The target is an HTH GntR-type domain-containing protein from the Terrabacteria group, a member of a family of bacterial transcriptional regulators. Its site consists of beta strands and neighbouring loops, where hydrophobic side chains mix with polar ones.

The target sequence, possibly only part of the protein, is MVEANSVVPLYKQIVRALSDSIDNGTYRPGDKLPTEAELIEQFGVSRITVRSAIKEMEDAGLVERARGKGTFVSSDTQMYAADDRESFTHSCQLAGKQASTRVLEMGWDFPSLRDAKFLGVDDTQKVLRSRRLRLVDGKPTMLETNSYSAALSFLEHESLDDSLMAVLDRQGIKMGPNTRTLEVCYASELEAAYLNVELDSPLLLFVDRRYAPSGEPLFISRQVYCTERLKFYL

The starting design, a 77-residue minibinder, is RRDVAEFDDPPNPRDIVAALIELVRQQVDSPEQEELLDEAERLLEEAENLPPGSPEANALINRAMQLTLQALSKRRR

The binder pairs a short strand with target Arg180 and Leu182, while its first and third helices lie over target residues including Val184, Leu204 and Phe232. Every structure and outcome here comes from computation, and none has been tested at the bench. Each round is compared with the working design, the best so far, and replacements are always in the binder.

Does aspartate 9 to glutamate make this a better binder?

Prediction: No, a worse one. From its loop, Asp9 rests against target Asn178 and hydrogen bonds to its backbone, despite the like charge of target Asp84 nearby. Glu9 only grazes target Ala82, and the binder shifts, taking its Ile16 off target Phe206. The longer side chain probably fits the hydrogen bond poorly.

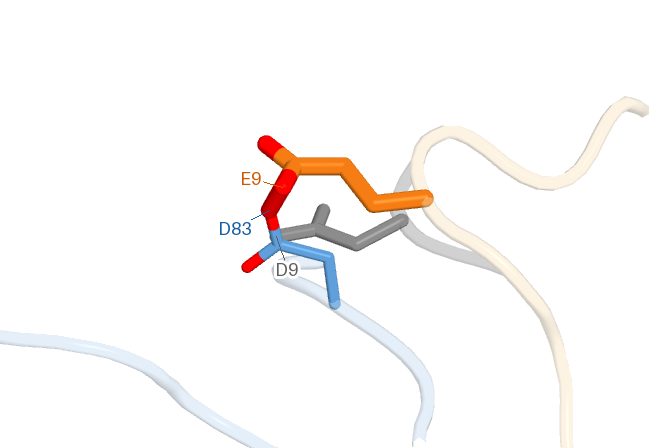
Aspartate 9 to glutamate near target Asp83, with the old side chain gray, the new one orange and target residues blue. Throughout, dashed lines are the polar contacts of just the one model drawn; a bond that most other predictions lack is treated as absent in the text.

Could leucine 23 to tryptophan, asparagine 58 to methionine and glutamine 66 to aspartate boost affinity?

Prediction: No, they likely reduce it greatly. Leu23, in the first helix, sits against target Leu182. In the third helix, Asn58 has no lasting contact and Gln66 brushes target Leu230 and Lys231. The variant cannot be placed reliably on the target. Tryptophan may be too bulky, but any of the three could be responsible.

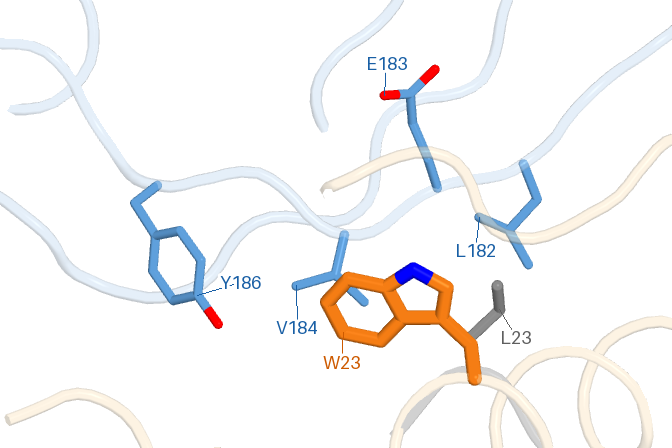
Leucine 23 to tryptophan, overlaid on the earlier pose beside target Leu182, Glu183, Val184 and Tyr186.

Is binding increased, decreased or unchanged by glutamate 6 to serine?

Prediction: Essentially unchanged. Glu6, in the binder's strand, leans on target Thr181. Ser6 only skims Thr181 and Arg180 as the pose adjusts, suggesting that glutamate's length and charge matter little here. The working design keeps Glu6.

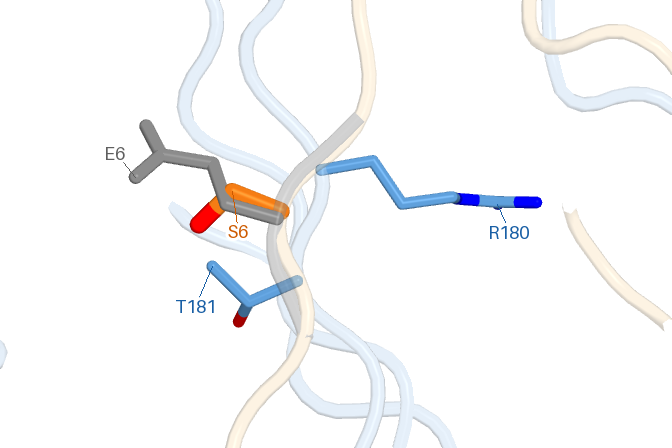
Glutamate 6 to serine beside target Arg180 and Thr181.

Does glutamine 27 to tyrosine affect how the binder binds?

Prediction: It seems to, and binding weakens. Gln27, in the first helix, touches target Val184 and hydrogen bonds to Tyr186. Tyr27 lies against both in a shifted pose but loses the hydrogen bond, for which ring packing is apparently a poor substitute.

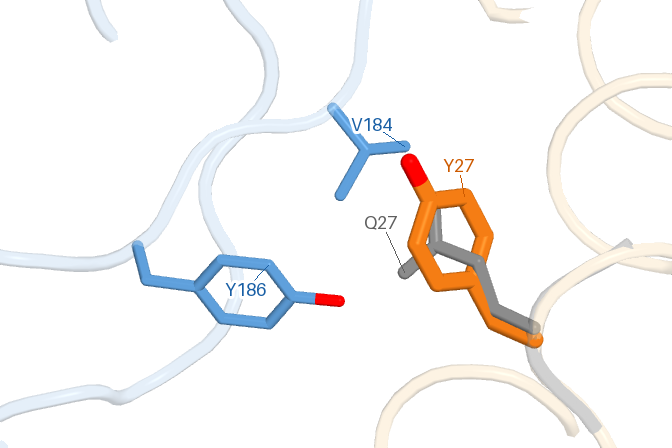
Glutamine 27 to tyrosine beside target Val184 and Tyr186.

Is binding preserved with aspartate 3 to glutamine, valine 4 to isoleucine and isoleucine 16 to arginine?

Prediction: No, it is reduced. In the opening loop, Gln3 loses aspartate's faint contacts, and Ile4 trades target Thr181 and Glu183 for Tyr211. In the first helix, Arg16 leaves target Phe206 for a salt bridge with Glu86 and a hydrogen bond to the Leu234 backbone. The binder moves, and its Met65 leaves target Leu230. New polar bonds do not guarantee a net gain.

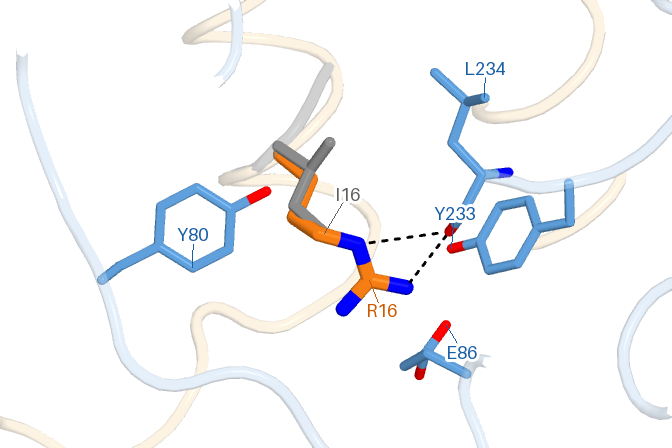
Isoleucine 16 to arginine among target Tyr80, Glu86, Tyr233 and Leu234.

With alanine 5 to lysine, leucine 23 to tyrosine and methionine 65 to tyrosine, would binding suffer?

Prediction: Yes, it would. Lys5 loses the backbone hydrogen bond that pairs Ala5 with target Leu182. Tyr23 moves from Leu182 to target Glu183 and Val184, while Tyr65, in the third helix, keeps target Phe232 but gives up Leu230. Both tyrosines hydrogen bond to target backbone, yet binder Gln27 loses its bond to target Tyr186. Disturbed strand pairing is one plausible cause among several.

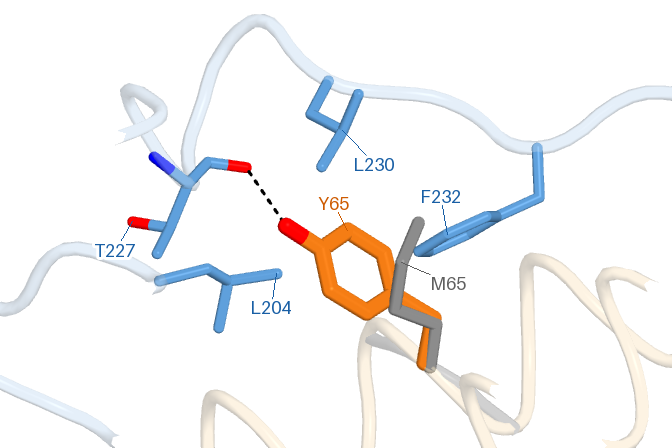
Methionine 65 to tyrosine among target Leu204, Thr227, Leu230 and Phe232.

Does leucine 23 to alanine give a better binder?

Prediction: No, a far worse one. Leu23 covers target Leu182, and with alanine no dependable pose emerges. A lone methyl group probably leaves a gap in the hydrophobic packing, and it may also loosen the binder's own fold.

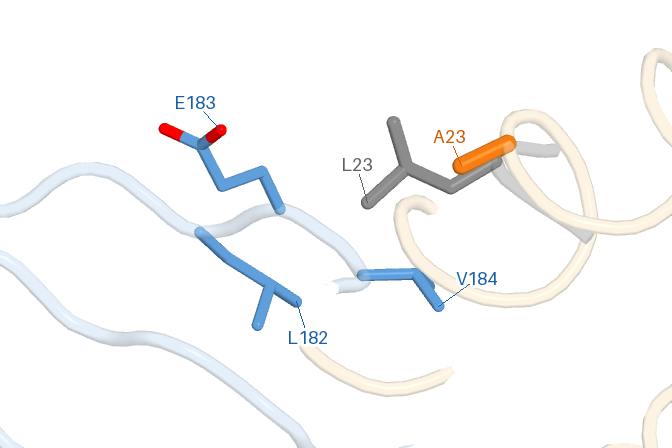
Leucine 23 to alanine, overlaid on the earlier pose beside target Leu182, Glu183 and Val184.

Could alanine 5 to asparagine, glutamine 27 to tryptophan and leucine 69 to glutamine strengthen binding?

Prediction: No, they likely weaken it sharply. The original residues supply strand pairing with target Leu182, a hydrogen bond to Tyr186 and third-helix packing against Thr227. The variant's placement is too uncertain to say what survives. Asparagine is a poor strand former, tryptophan is bulky and glutamine is polar, so each is a suspect.

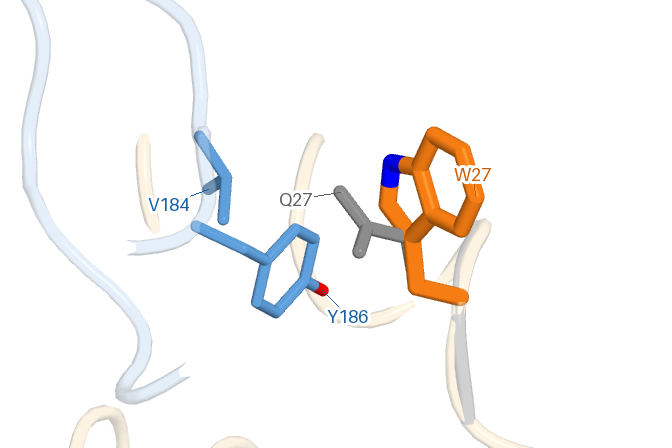
Glutamine 27 to tryptophan, overlaid on the earlier pose beside target Val184 and Tyr186.

How would you classify binding after aspartate 9 to proline: increased, decreased or unchanged?

Prediction: Greatly decreased, with no trustworthy pose. Proline's side chain cannot hydrogen bond to the backbone of target Asn178, and its ring restricts the loop. Since glutamate also fares worse, this position seems to need aspartate's particular reach.

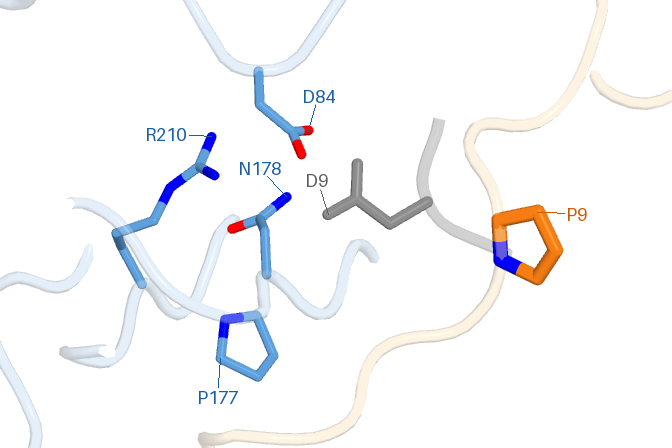
Aspartate 9 to proline, overlaid on the earlier pose near target Asp84, Pro177, Asn178 and Arg210.

Do valine 4 to histidine, alanine 5 to proline and methionine 65 to glutamine affect binding?

Prediction: They seem to, and it weakens. His4 loses valine's contacts with target Thr181 and Glu183. Pro5, which has no backbone amide hydrogen to donate, no longer pairs with target Leu182. Gln65 keeps target Phe232 but swaps Leu230 for Leu234, and binder Ile16 leaves target Phe206. Broken pairing may contribute, though it is not tested alone.

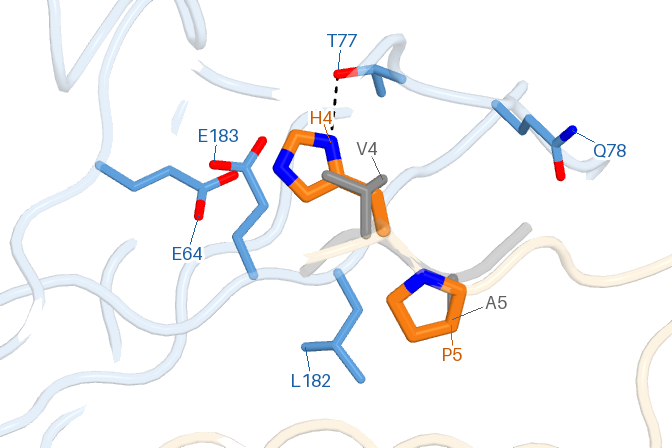
Valine 4 to histidine and alanine 5 to proline, with target Glu64, Thr77, Gln78, Leu182 and Glu183.

Is binding preserved with glutamine 27 to alanine, asparagine 62 to arginine and methionine 65 to phenylalanine?

Prediction: No, it is reduced. Ala27 cannot hydrogen bond to target Tyr186. Asn62, in the third helix, touches target Lys231 and Phe232 and bonds to the latter's backbone, whereas Arg62 finds no stable partner. Phe65 spreads over target Leu204, Leu230, Lys231 and Leu234 but leaves Phe232, and binder Ile16 again slips off target Phe206. The losses apparently outweigh the new packing.

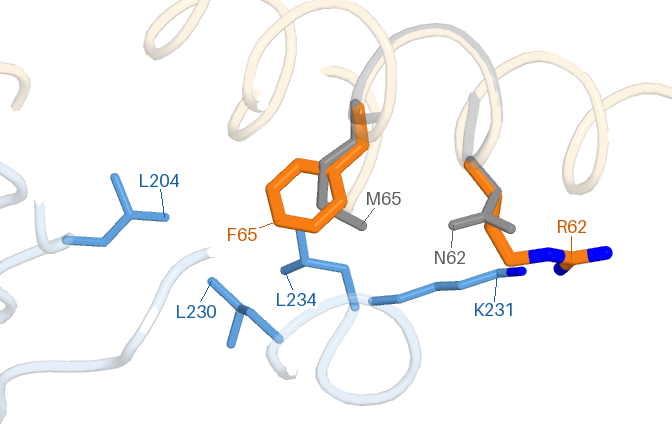
Methionine 65 to phenylalanine and asparagine 62 to arginine, with target Leu204, Leu230, Lys231 and Leu234.

If we change phenylalanine 7 to tyrosine, would binding suffer?

Prediction: Yes, severely. Phe7, in the strand, pairs backbone to backbone with target Arg180 and nestles against Arg180 and Leu182. Adding just a hydroxyl leaves no convincing pose, perhaps because the space is too tight or too nonpolar for it.

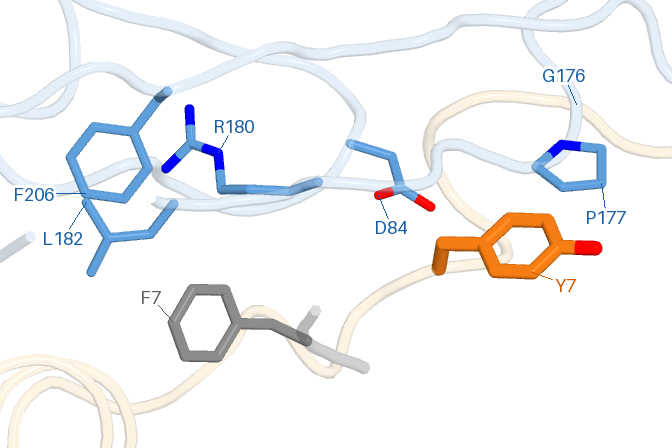
Phenylalanine 7 to tyrosine, overlaid on the earlier pose among target residues including Pro177, Arg180, Leu182 and Phe206.

Does alanine 5 to valine make this a better binder?

Prediction: Yes, it does. The pose shifts, but Val5 keeps the same backbone hydrogen bond to target Leu182, so its contacts do not explain the gain. Beta-branched valine favors strand geometry and may steady the pairing. Val5 enters the working design.

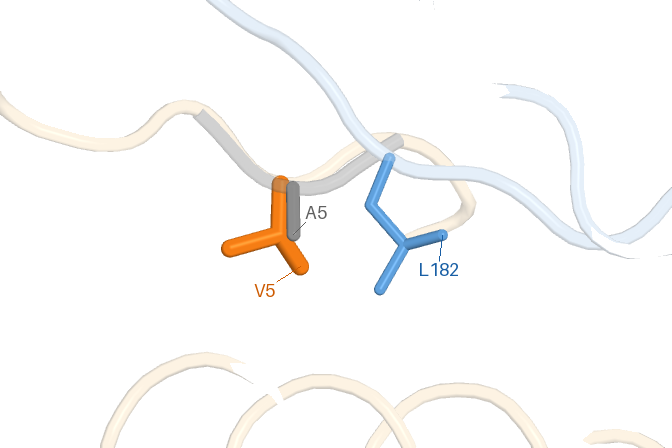
Alanine 5 to valine beside target Leu182.

Could leucine 20 to isoleucine boost affinity?

Prediction: No, it likely reduces it. In the working design, Leu20 of the first helix meets target Leu204. Ile20 touches both Leu204 and Leu182, but binder Ile16, a turn away, loses target Phe206. Branching close to the backbone suits a helix less well and may disturb the neighbouring packing.

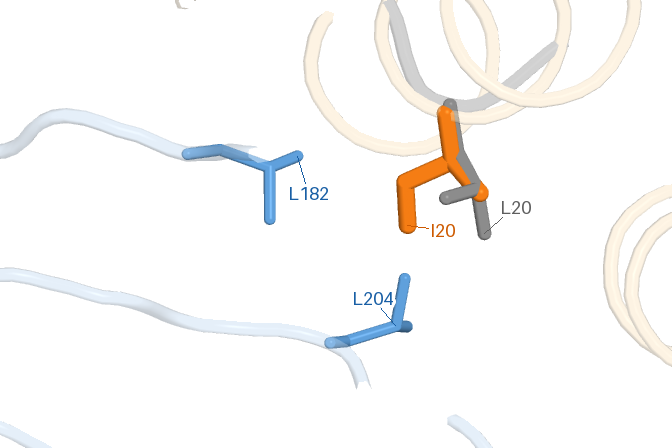
Leucine 20 to isoleucine beside target Leu182 and Leu204.

Is binding increased, decreased or unchanged by aspartate 3 to tyrosine, aspartate 8 to glutamate and arginine 75 to lysine?

Prediction: Decreased. All three lie in loops and make at most glancing contacts before or after. The pose shifts, however, and although binder Arg2 gains a salt bridge with target Glu183, binder Val17 and Asn62 lose their packing and hydrogen bond, respectively, with target Phe232. The cost may therefore be indirect.

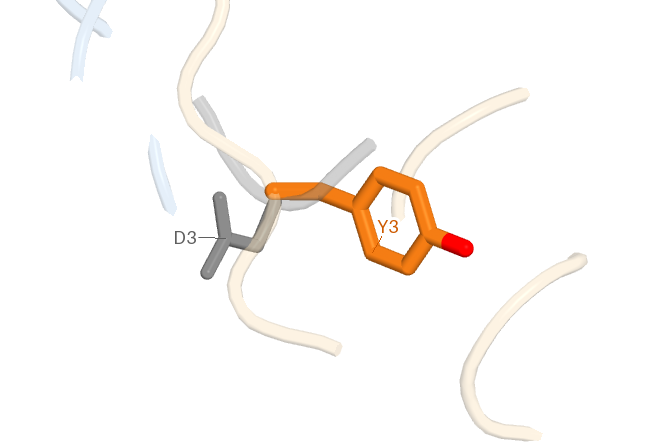
Aspartate 3 to tyrosine, with no target residue near enough to show.

Does aspartate 3 to valine affect binding?

Prediction: It seems to, and binding weakens greatly. Asp3 only brushes target Leu182 and Glu183, and Val3 makes no lasting contact. Binder Leu20 gains target Leu182, while binder Ile16 loses target Phe206. These small changes do not account for so large a drop.

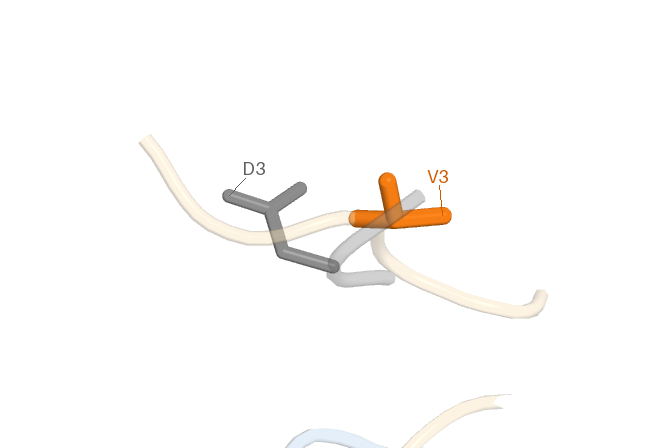
Aspartate 3 to valine, with no target residue within drawing range.

Is binding preserved with serine 54 to threonine, asparagine 62 to arginine and methionine 65 to phenylalanine?

Prediction: Preserved and improved. Loop position 54 stays clear of the target. Arg62 trades the hydrogen bond to target Phe232 for packing against Phe232 and Leu234. Phe65 keeps methionine's partners, target Leu230 and Phe232, and adds Leu204 and Lys231. As the pose shifts, binder Leu20 gains target Leu182 and binder Ile61 gains target Leu234.

Fuller coverage of this hydrophobic patch probably helps, though no replacement is isolated. The same pair at 62 and 65 fares worse alongside Ala27, without Val5 or Thr54, so context appears to matter. All three replacements join the working design.

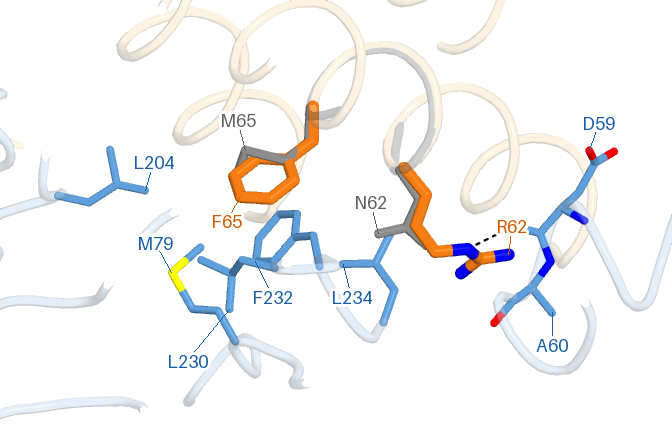
Methionine 65 to phenylalanine and asparagine 62 to arginine, with target residues including Leu204, Leu230, Phe232 and Leu234.

The best design overall carries Val5, Thr54, Arg62 and Phe65. It is predicted to bind far better than the starting design, with a confidently modelled interface.

Its sequence is RRDVVEFDDPPNPRDIVAALIELVRQQVDSPEQEELLDEAERLLEEAENLPPGTPEANALIRRAFQLTLQALSKRRR

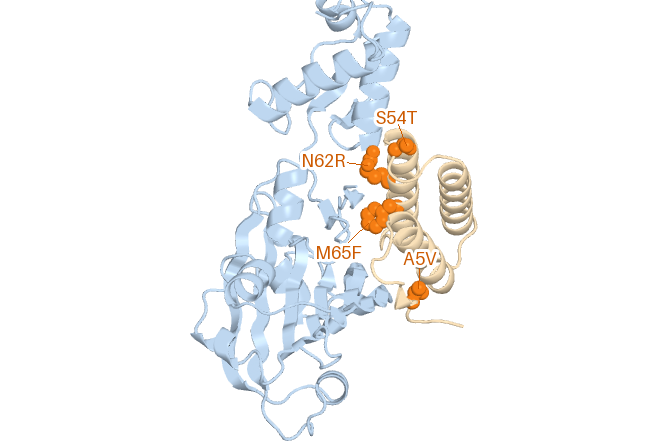
The final complex, with the target pale blue, the binder pale orange and side chains that differ from the start as orange spheres.

What does this target want from a binder? The predictions favor a strand paired with target Arg180 and Leu182, with valine at binder position 5 and phenylalanine at 7, while position 6 tolerates serine. They favor Asp9 reaching the backbone of target Asn178 and Gln27 bonding to target Tyr186. Between these polar anchors they favor hydrophobic cover: binder Ile16 on target Phe206, and binder Leu20 and Leu23 around target Leu182 and Leu204. From the third helix, they favor Phe65 together with the long side chain of Arg62, lying over target Leu230, Phe232 and Leu234.

They disfavor tyrosine at binder positions 7 or 27, glutamate or proline at 9, isoleucine at 20 and alanine at 23, as well as combinations that break the strand pairing. They also favor keeping binder Asp3, even though its contacts give little hint of why.